A tryptophan on a strand of the target, a cyclophilin TM1367-like domain-containing protein from a Rhodospirillaceae bacterium, offered its broad ring to an antibody Fv. All structures and binding effects described here were computed rather than measured, and may be mistaken.

Target sequence: MSVVVISIDEVIIRVQTLDTRTAMSIMAACPIESTAIKWGEEIYFSTLVLVPREEDSKSIVERGEVAYWPEGKAIAIGFGPTPISREGEIRLASPCNIWGHALDDVGALGAGENGDRVVVQLMTLEHGM

Starting Fv, numbered sequentially along each chain: VH: EVQLVQSGAEVKKPGESLRISCKGSGYVFTNYIIEWVRQMPGKGLEWMGDIDLFDSTINYSPSFQGHVTISADKSISTAYLQWSSLKASDTAMYYCARGMPYLRGVMDYWGQGTLVTVSS VL: DIVMTQTPLSLPVTPGEPASISCKSSQSLLSDDGDFNLVTWYLQKPGQSPQLLIYWGEFRESGVPDRFSGSGSGTDFTLKISRVEAEDVGVYYCQNTLEGPYTFGQGTKLEIK

In silico complex, binder last:
């Protein structure tokens, strides 16, 4: 179990990793730099991480779950309804691998905008303290 | 404001080469896809192909494979559609449109079109 | 290639009345998870570029009036306009957005009679 820090402009979300292939691949690729796309109450961003779809991938996520979209090679964080959500669910556009859980309130991503700078990095002593 | 601005109308002869352009602004160009669509005079829309600006993957409709070349210059947020040797049957309006990675094939913003006329 | 077939090709309407456009695909456009029909609808007004109306069978693009709705199943799709307005004239296209090539229907020209 490790902590990955996702910074989207001024918003910081710490992610406690699961013990999955997706989580290990993302940690090995850090630092990752990208730019955000906002889609309803979801932020996603492209990466160079290549991991196949895991057996337990899903489109409907719980608040605080942090996802990876294999076809788009993207990290995705849903924090509320997206344009295709039904009845208040958090629905991603396709099934994604869940690789971590947010330690911070993902509702802060509501301040995120298209084109915001993204940095994904392993927690240092400065972040972890 | 998202905008796609295409190059101006062209009048060409058969056998000539041509490259038309589509410049994106108001968004992060490399996060999206550029789609190309042909509309022959008085006819419907035809999907020609696309380029994913993040990884530079290019897909062609089988009807256009080998007849046109899709490319981009990311440094100036510009996509291109190119013919090495035009035919009279290439006379059409050509649109570029923005595609979204999450919604492949769906085109949310369209350029104004470039009219290409090929006549002897 | 997936063939998209629209009916009617010409649709004269009286303002204030409903309109309905049918689109049929040569194969199912149902997403892999079975949740959505990956058909998309556009309007091309006279002298203009196409504009997105409805994506994935039922979702209105931002700014599209709620008198437009999409429905359907598998291979049969419908665009409905609950009360036609003069600004709705133009050519409507359905599109396969399941897989490339992302083919279009022939178009339906909606006119005020």
């Amino acid at each position: 179990m490790s902590v990955v820090v996702i910074s989207i402009d001024e918003v910081i979300i710490r992610v406690q990793t699961l013990d999955t292939r997706t989580a290990m691949s993302i940690m090995a690729a850090c630092p990752i730099e990208s730019t955000a796309i906002k889609w309803g109450e979801e932020i996603y961003f492209s990466t160079l991480v290549l991991v196949p779809r895991e057996e337990d991938s899903k489109s409907i996520v719980e608040r605080g779950e942090v996802a990876y979209w294999p076809e788009g090679k993207a990290i995705a964080i849903g924090f509320g309804p997206t344009p295709i959500s039904r009845e208040g669910e958090i629905r991603l556009a396709s099934p994604c691998n869940i690789w971590g859980h947010a330690l911070d309130d993902v509702g802060a991503l509501g301040a995120g905008e298209n084109g915001d700078r993204v940095v994904v990095q392993l927690m240092t002593l400065e972040h972890g303290m | 404001e998202v905008q796609l601005v295409q190059s101006g109308a062209e009048v060409k002869k058969p056998g000539e080469s041509l490259r038309i352009s589509c410049k994106g602004s108001g968004y992060v160009f490399t996060n999206y896809i550029i789609e190309w669509v042909r509309q022959m005079p008085g006819k419907g829309l035809e999907w020609m192909g696309d380029i994913d600006l993040f990884d530079s993957t290019i897909n062609y409709s089988p009807s256009f494979q080998g007849h046109v070349t899709i490319s981009a210059d990311k440094s100036i947020s510009t996509a291109y559609l190119q013919w090495s040797s035009l035919k009279a049957s290439d006379t059409a309006m050509y649109y570029c449109a923005r595609g979204m990675p999450y919604l492949r094939g769906v085109m949310d913003y369209w350029g104004q079109g470039t009219l290409v006329t090929v006549s002897s | 290639d997936i063939v998209m077939t629209q009916t009617p090709l010409s649709l004269p309407v009286t303002p204030g009345e409903p309109a309905s456009i049918s689109c049929k695909s040569s194969q199912s456009l149902l997403s892999d998870d079975g949740d959505f029909n990956l058909v998309t609808w556009y309007l091309q007004k006279p002298g203009q570029s196409p504009q997105l109306l409805i994506y994935w069978g039922e979702f209105r693009e931002s700014g599209v009036p709620d008198r437009f709705s999409g429905s359907g199943s598998g291979t049969d799709f419908t665009l409905k306009i609950s009360r036609v307005e003069a600004e709705d004239v133009g050519v409507y296209y359905c599109q396969n957005t399941l897989e490339g090539p992302y083919t279009f229907g022939q178009g339906t020209k909606l006119e005020i009679k």

At the start, heavy-chain Tyr102 and Leu103 in CDR-H3 rested against that tryptophan, target Trp39. The other heavy-chain loops reached toward target Thr35 and Ser46, while the light chain gathered around target Ile84 and Arg91. Each candidate was built on the best design so far, the incumbent, and compared with it.

The first candidate, light-chain Y55H, was dropped, with far worse predicted binding. This framework tyrosine had only grazed target Pro83 and Ile84. With histidine, the complex could not be modelled reliably, so the contacts left the loss unexplained.

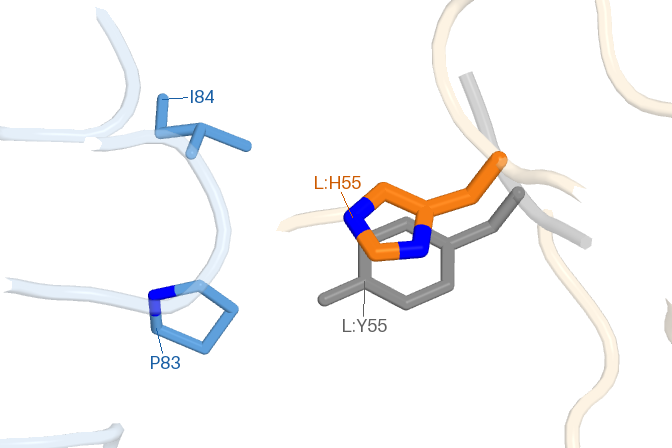
Light-chain Y55H is shown near target Pro83 and Ile84, with the old side chain gray, the new one orange and target residues blue. The close-ups each come from a single predicted structure, whose polar contacts are dashed; the discussion ignores those that don't recur across predictions.

The heavy-chain N31L variant was predicted to engage the target far less strongly than the incumbent did. In CDR-H1, the asparagine had hydrogen-bonded to target Thr35 and leaned on Ile37. A leucine side chain cannot form that bond, a possible cause, although no dependable pose emerged to support it.

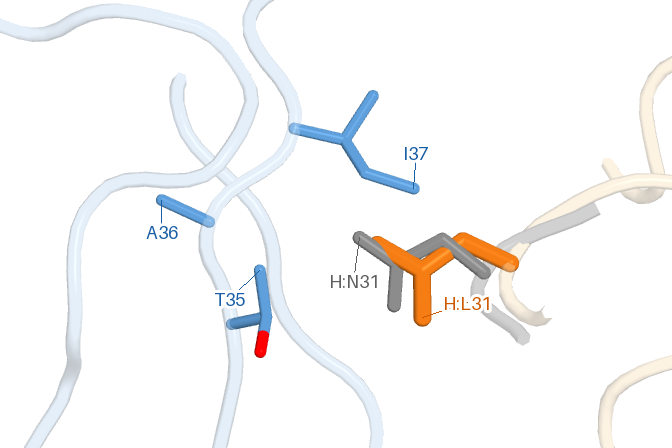
Heavy-chain N31L is shown beside target Thr35, Ala36 and Ile37.

Heavy-chain L103Y, when placed in the incumbent, seemed unfavorable to predicted binding. Tyrosine kept leucine's contact with target Trp39 and added a hydrogen bond to it. That bond may not have repaid the cost of accommodating a larger, more polar side chain.

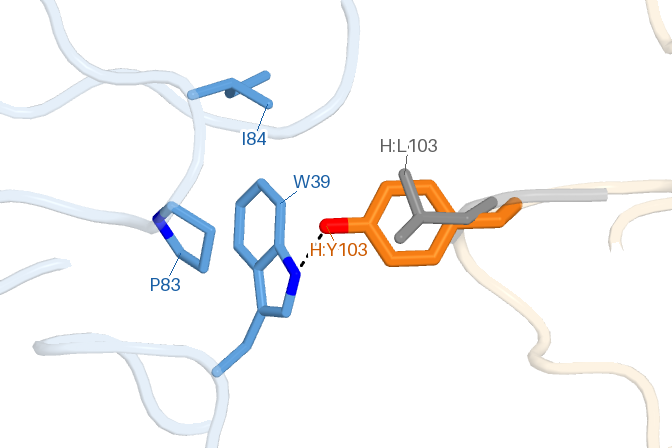
Heavy-chain L103Y is shown with target Trp39, Pro83 and Ile84.

The heavy-chain Y102I variant was a keeper: it was predicted to bind better and became the incumbent. Isoleucine retained the packing against target Trp39, Tyr44, Trp69 and Ala93 but gave up tyrosine's contact and hydrogen bond with Glu42. This largely aromatic patch may have preferred a plain hydrocarbon, since burying a polar group means stripping away its water.

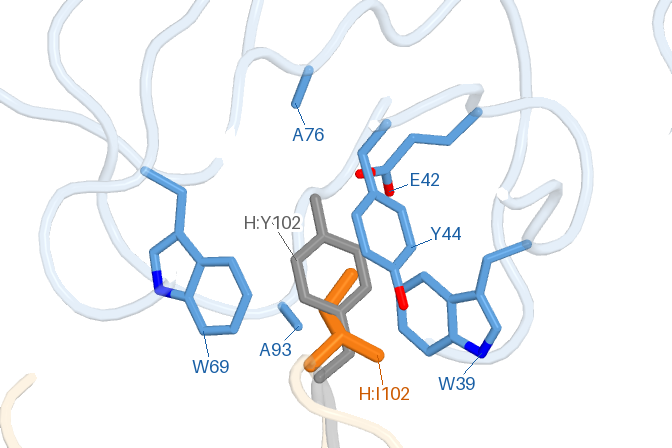
Heavy-chain Y102I is shown among target Trp39, Glu42, Tyr44, Trp69 and Ala93.

With heavy-chain N31M, the modelled binder held the target far less strongly than the incumbent did. Methionine lay against target Thr35 and Ile37, and heavy-chain Val28 gained contact with Thr35, but asparagine's hydrogen bond was gone. Two hydrophobic replacements had now fared badly, suggesting that the position suited something small and polar.

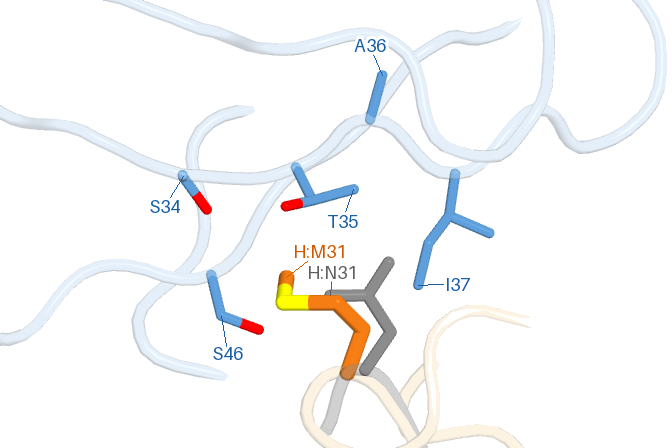
Heavy-chain N31M is shown near target Ser34, Thr35, Ile37 and Ser46.

Heavy-chain T57V appeared inconsequential for predicted binding and was not kept. Neither threonine nor the similarly shaped valine made lasting contact with the target from this CDR-H2 position, which probably explained the indifference.

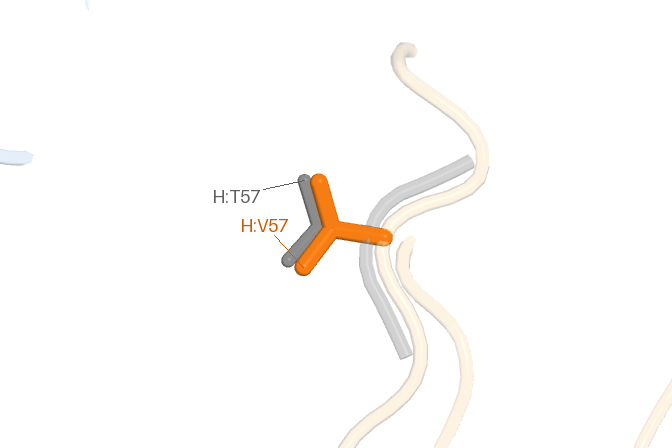
Heavy-chain T57V is shown with no target residue close enough to draw.

The candidate combining heavy-chain F54I and light-chain Y55E was discarded, as its computed binding was far worse. The CDR-H2 phenylalanine had covered target Ser46, Thr47 and Leu48, whereas isoleucine only brushed Ser46. The glutamate, like the tyrosine before it, hardly reached target Pro83 and Ile84. Either the lost packing or a new charge near nonpolar residues could have hurt, and the pairing left them inseparable.

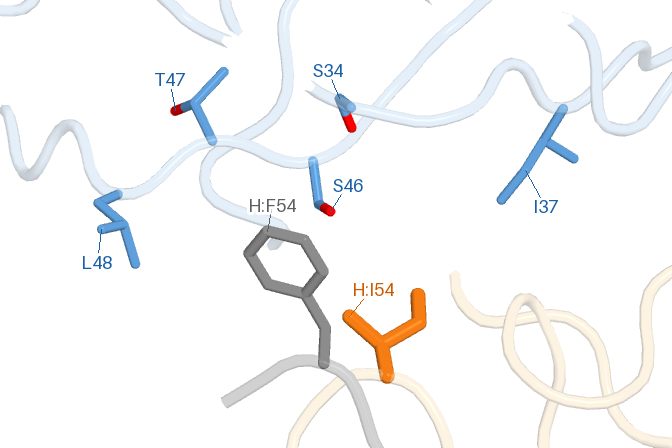
Heavy-chain F54I is shown beside target Ser46, Thr47 and Leu48.

The variant carrying light-chain F36W and F59Y was predicted to engage the target much more weakly than the incumbent. In CDR-L1, tryptophan kept contact with target Ile84 and Arg91 but lost Arg86. In CDR-L2, tyrosine touched target Pro83 as well as Ile84. The bulkier tryptophan may have fitted poorly, but neither replacement was tested alone.

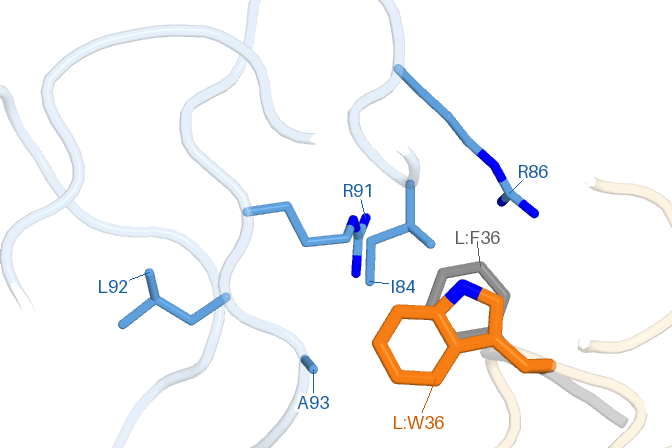
Light-chain F36W is shown with target Ile84, Arg86 and Arg91.

Placed in the incumbent, light-chain T97V seemed to matter little to computed binding and was left behind. This CDR-L3 position had no persistent contact with the target before or after the hydroxyl gave way to a methyl group.

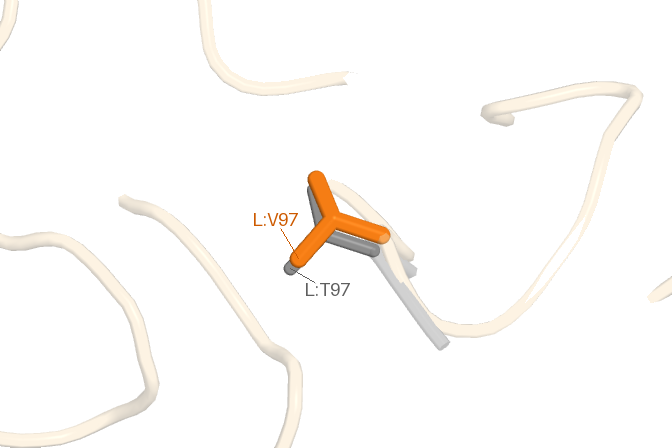
Light-chain T97V is shown without any target residue in drawing range.

The heavy-chain L103M variant was one to drop, with worse predicted binding. Methionine met target Trp39 just as leucine had, so the contacts alone did not explain the result. Taken with the earlier tyrosine, it hinted that compact, branched leucine fitted the ring better than longer side chains did.

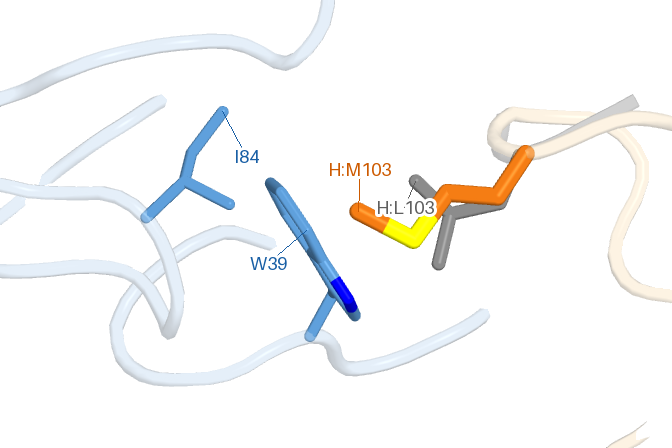
Heavy-chain L103M is shown near target Trp39 and Ile84.

The heavy-chain I102F variant was expected to bind about as strongly as the incumbent, so isoleucine stayed. Both side chains nestled against target Trp39, Tyr44, Trp69 and Ala93. Because phenylalanine is tyrosine without the hydroxyl, the comparison suggested that the original residue's drawback had been its polar tip rather than its ring.

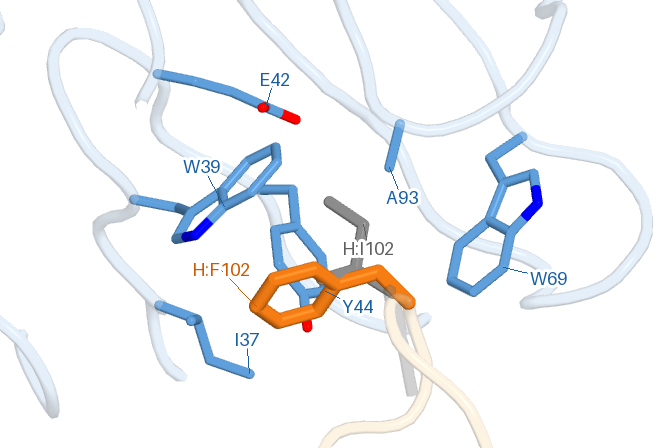
Heavy-chain I102F is shown among target Trp39, Tyr44, Trp69 and Ala93.

Heavy-chain M100H and light-chain G57D together appeared favorable to predicted binding, and both entered the incumbent. Neither original residue had touched the target steadily; the histidine now just skimmed target Trp39, and the aspartate found no steady partner. The larger shifts were elsewhere in CDR-H3. Heavy-chain Pro101 left target Trp69 for Ile37 and Tyr44, with a backbone hydrogen bond to the latter, while heavy-chain Ile102 lost target Trp69 and Ala93. The benefit may have come from reseating the loop, but neither replacement could be credited alone.

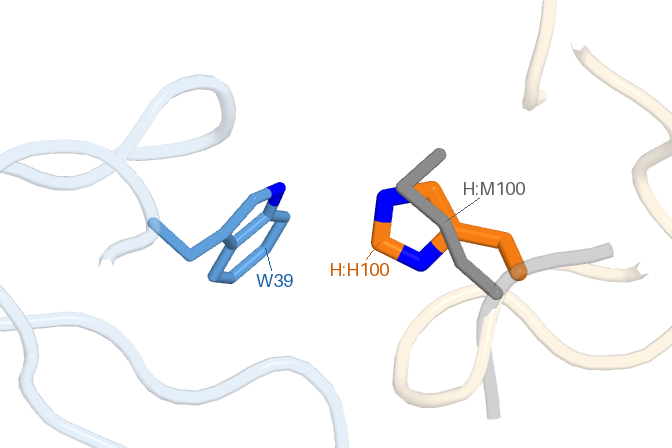
Heavy-chain M100H is shown beside target Trp39.

The light-chain F36Y variant brought no real gain or loss in predicted binding and was set aside. The ring still lay against target Ile84, Arg86 and Arg91, and tyrosine added hydrogen bonds to Arg91 and the Ile84 backbone. Meanwhile, heavy-chain Pro101 lost its packing with target Tyr44. The new bonds may merely have replaced bonds to water.

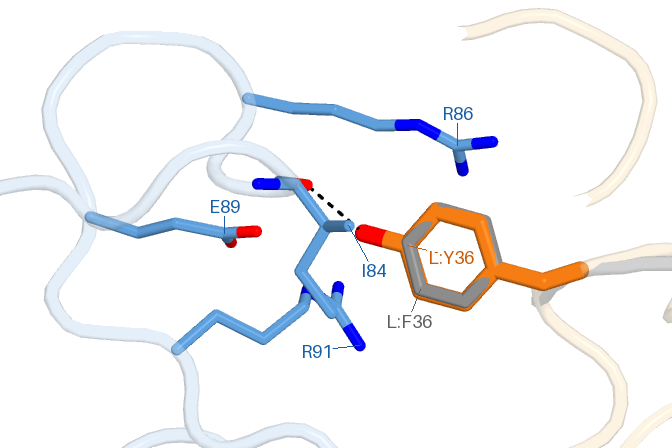
Light-chain F36Y is shown with target Ile84, Arg86, Glu89 and Arg91.

With heavy-chain I102Q, the binder was computed to engage the target far less strongly than the incumbent did. Glutamine kept target Trp39 and Tyr44, regained Trp69 and Ala93, and hydrogen-bonded to Glu42, while heavy-chain His100 settled against target Trp39. However, heavy-chain Pro101 lost target Ile37 and its backbone bond to Tyr44, and heavy-chain Arg104 came away from target Trp69. As with tyrosine, a polar group at this position apparently cost more than its hydrogen bond returned.

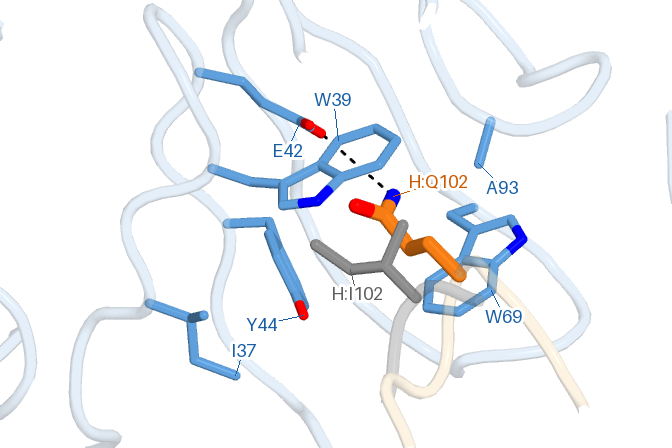
Heavy-chain I102Q is shown among target Trp39, Glu42, Tyr44, Trp69 and Ala93.

Light-chain D32L seemed favorable to modelled binding and joined the incumbent. The CDR-L1 aspartate had sat near target Glu71, another negative charge. Leucine instead rested on target Arg53 and Pro95, and neighboring light-chain Asp33 also gained contact with that proline. Relief of repulsion and new nonpolar packing probably both helped.

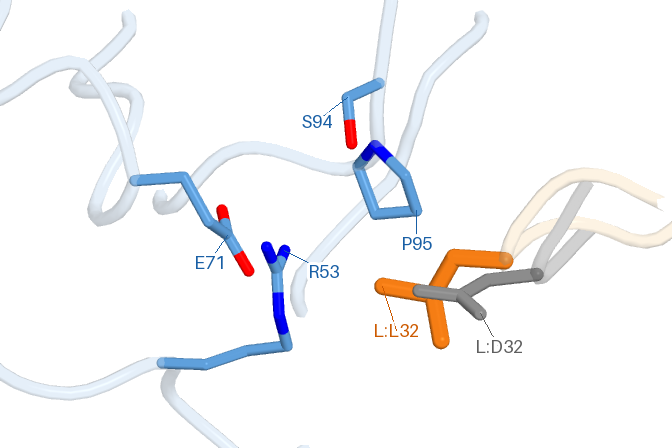
Light-chain D32L is shown near target Arg53, Glu71, Ser94 and Pro95.

Light-chain F36Y, tried on this new incumbent, left predicted binding about level and was not retained. Here phenylalanine touched target Ile84 and Arg91; tyrosine added Arg86 and the same hydrogen bonds as before. In both settings, then, the extra polar contacts brought no clear advantage.

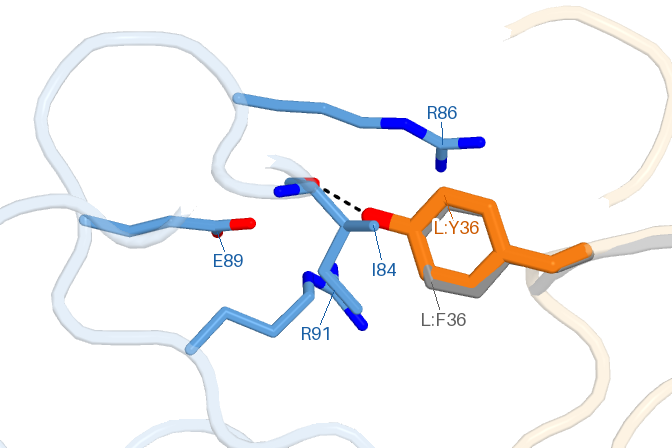
Light-chain F36Y is shown beside target Ile84, Arg86, Glu89 and Arg91.

The best design overall carried heavy-chain M100H and Y102I with light-chain D32L and G57D. It was predicted to bind far better than the starting Fv, and its interface was modelled with confidence.

Final sequence: VH: EVQLVQSGAEVKKPGESLRISCKGSGYVFTNYIIEWVRQMPGKGLEWMGDIDLFDSTINYSPSFQGHVTISADKSISTAYLQWSSLKASDTAMYYCARGHPILRGVMDYWGQGTLVTVSS VL: DIVMTQTPLSLPVTPGEPASISCKSSQSLLSLDGDFNLVTWYLQKPGQSPQLLIYWDEFRESGVPDRFSGSGSGTDFTLKISRVEAEDVGVYYCQNTLEGPYTFGQGTKLEIK

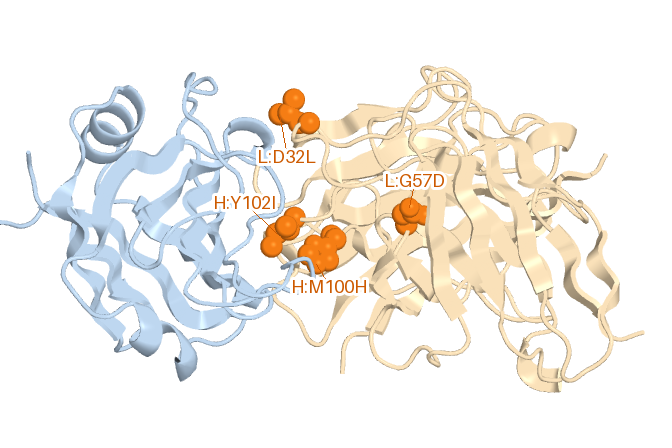
The whole final complex is shown with the target pale blue, the binder pale orange and side chains that differ from the start as orange spheres.

For this target, the predictions favored a nonpolar CDR-H3 tip: isoleucine or phenylalanine at heavy-chain position 102 against target Trp39 and Tyr44, and leucine at 103 against Trp39. Heavy-chain Pro101 and Arg104 flanked them on target Ile37 and Trp69, and heavy-chain His100 with light-chain Asp57 helped as a pair, perhaps indirectly. Small, polar heavy-chain Asn31 was preferred beside target Thr35 and Ile37, although its hydrogen bond was absent from the final model. Heavy-chain Phe54 covered target Ser46 through Leu48, and heavy-chain Asp55 paired with target Lys73.

On the light-chain side, the favored design set the rings of Phe36, Trp56 and Phe59 around target Ile84. Light-chain Asp33 and Asp35 formed salt bridges with target Arg91, the latter also with Arg86, whereas light-chain position 32 did better with leucine than with an acid near target Glu71. The predictions argued against polar groups at heavy-chain 102, longer side chains at heavy-chain 103, larger hydrophobic ones at heavy-chain 31, and disturbing light-chain Tyr55. Across the site, they favored well-fitted nonpolar packing and compatible charges over added side-chain hydrogen bonds.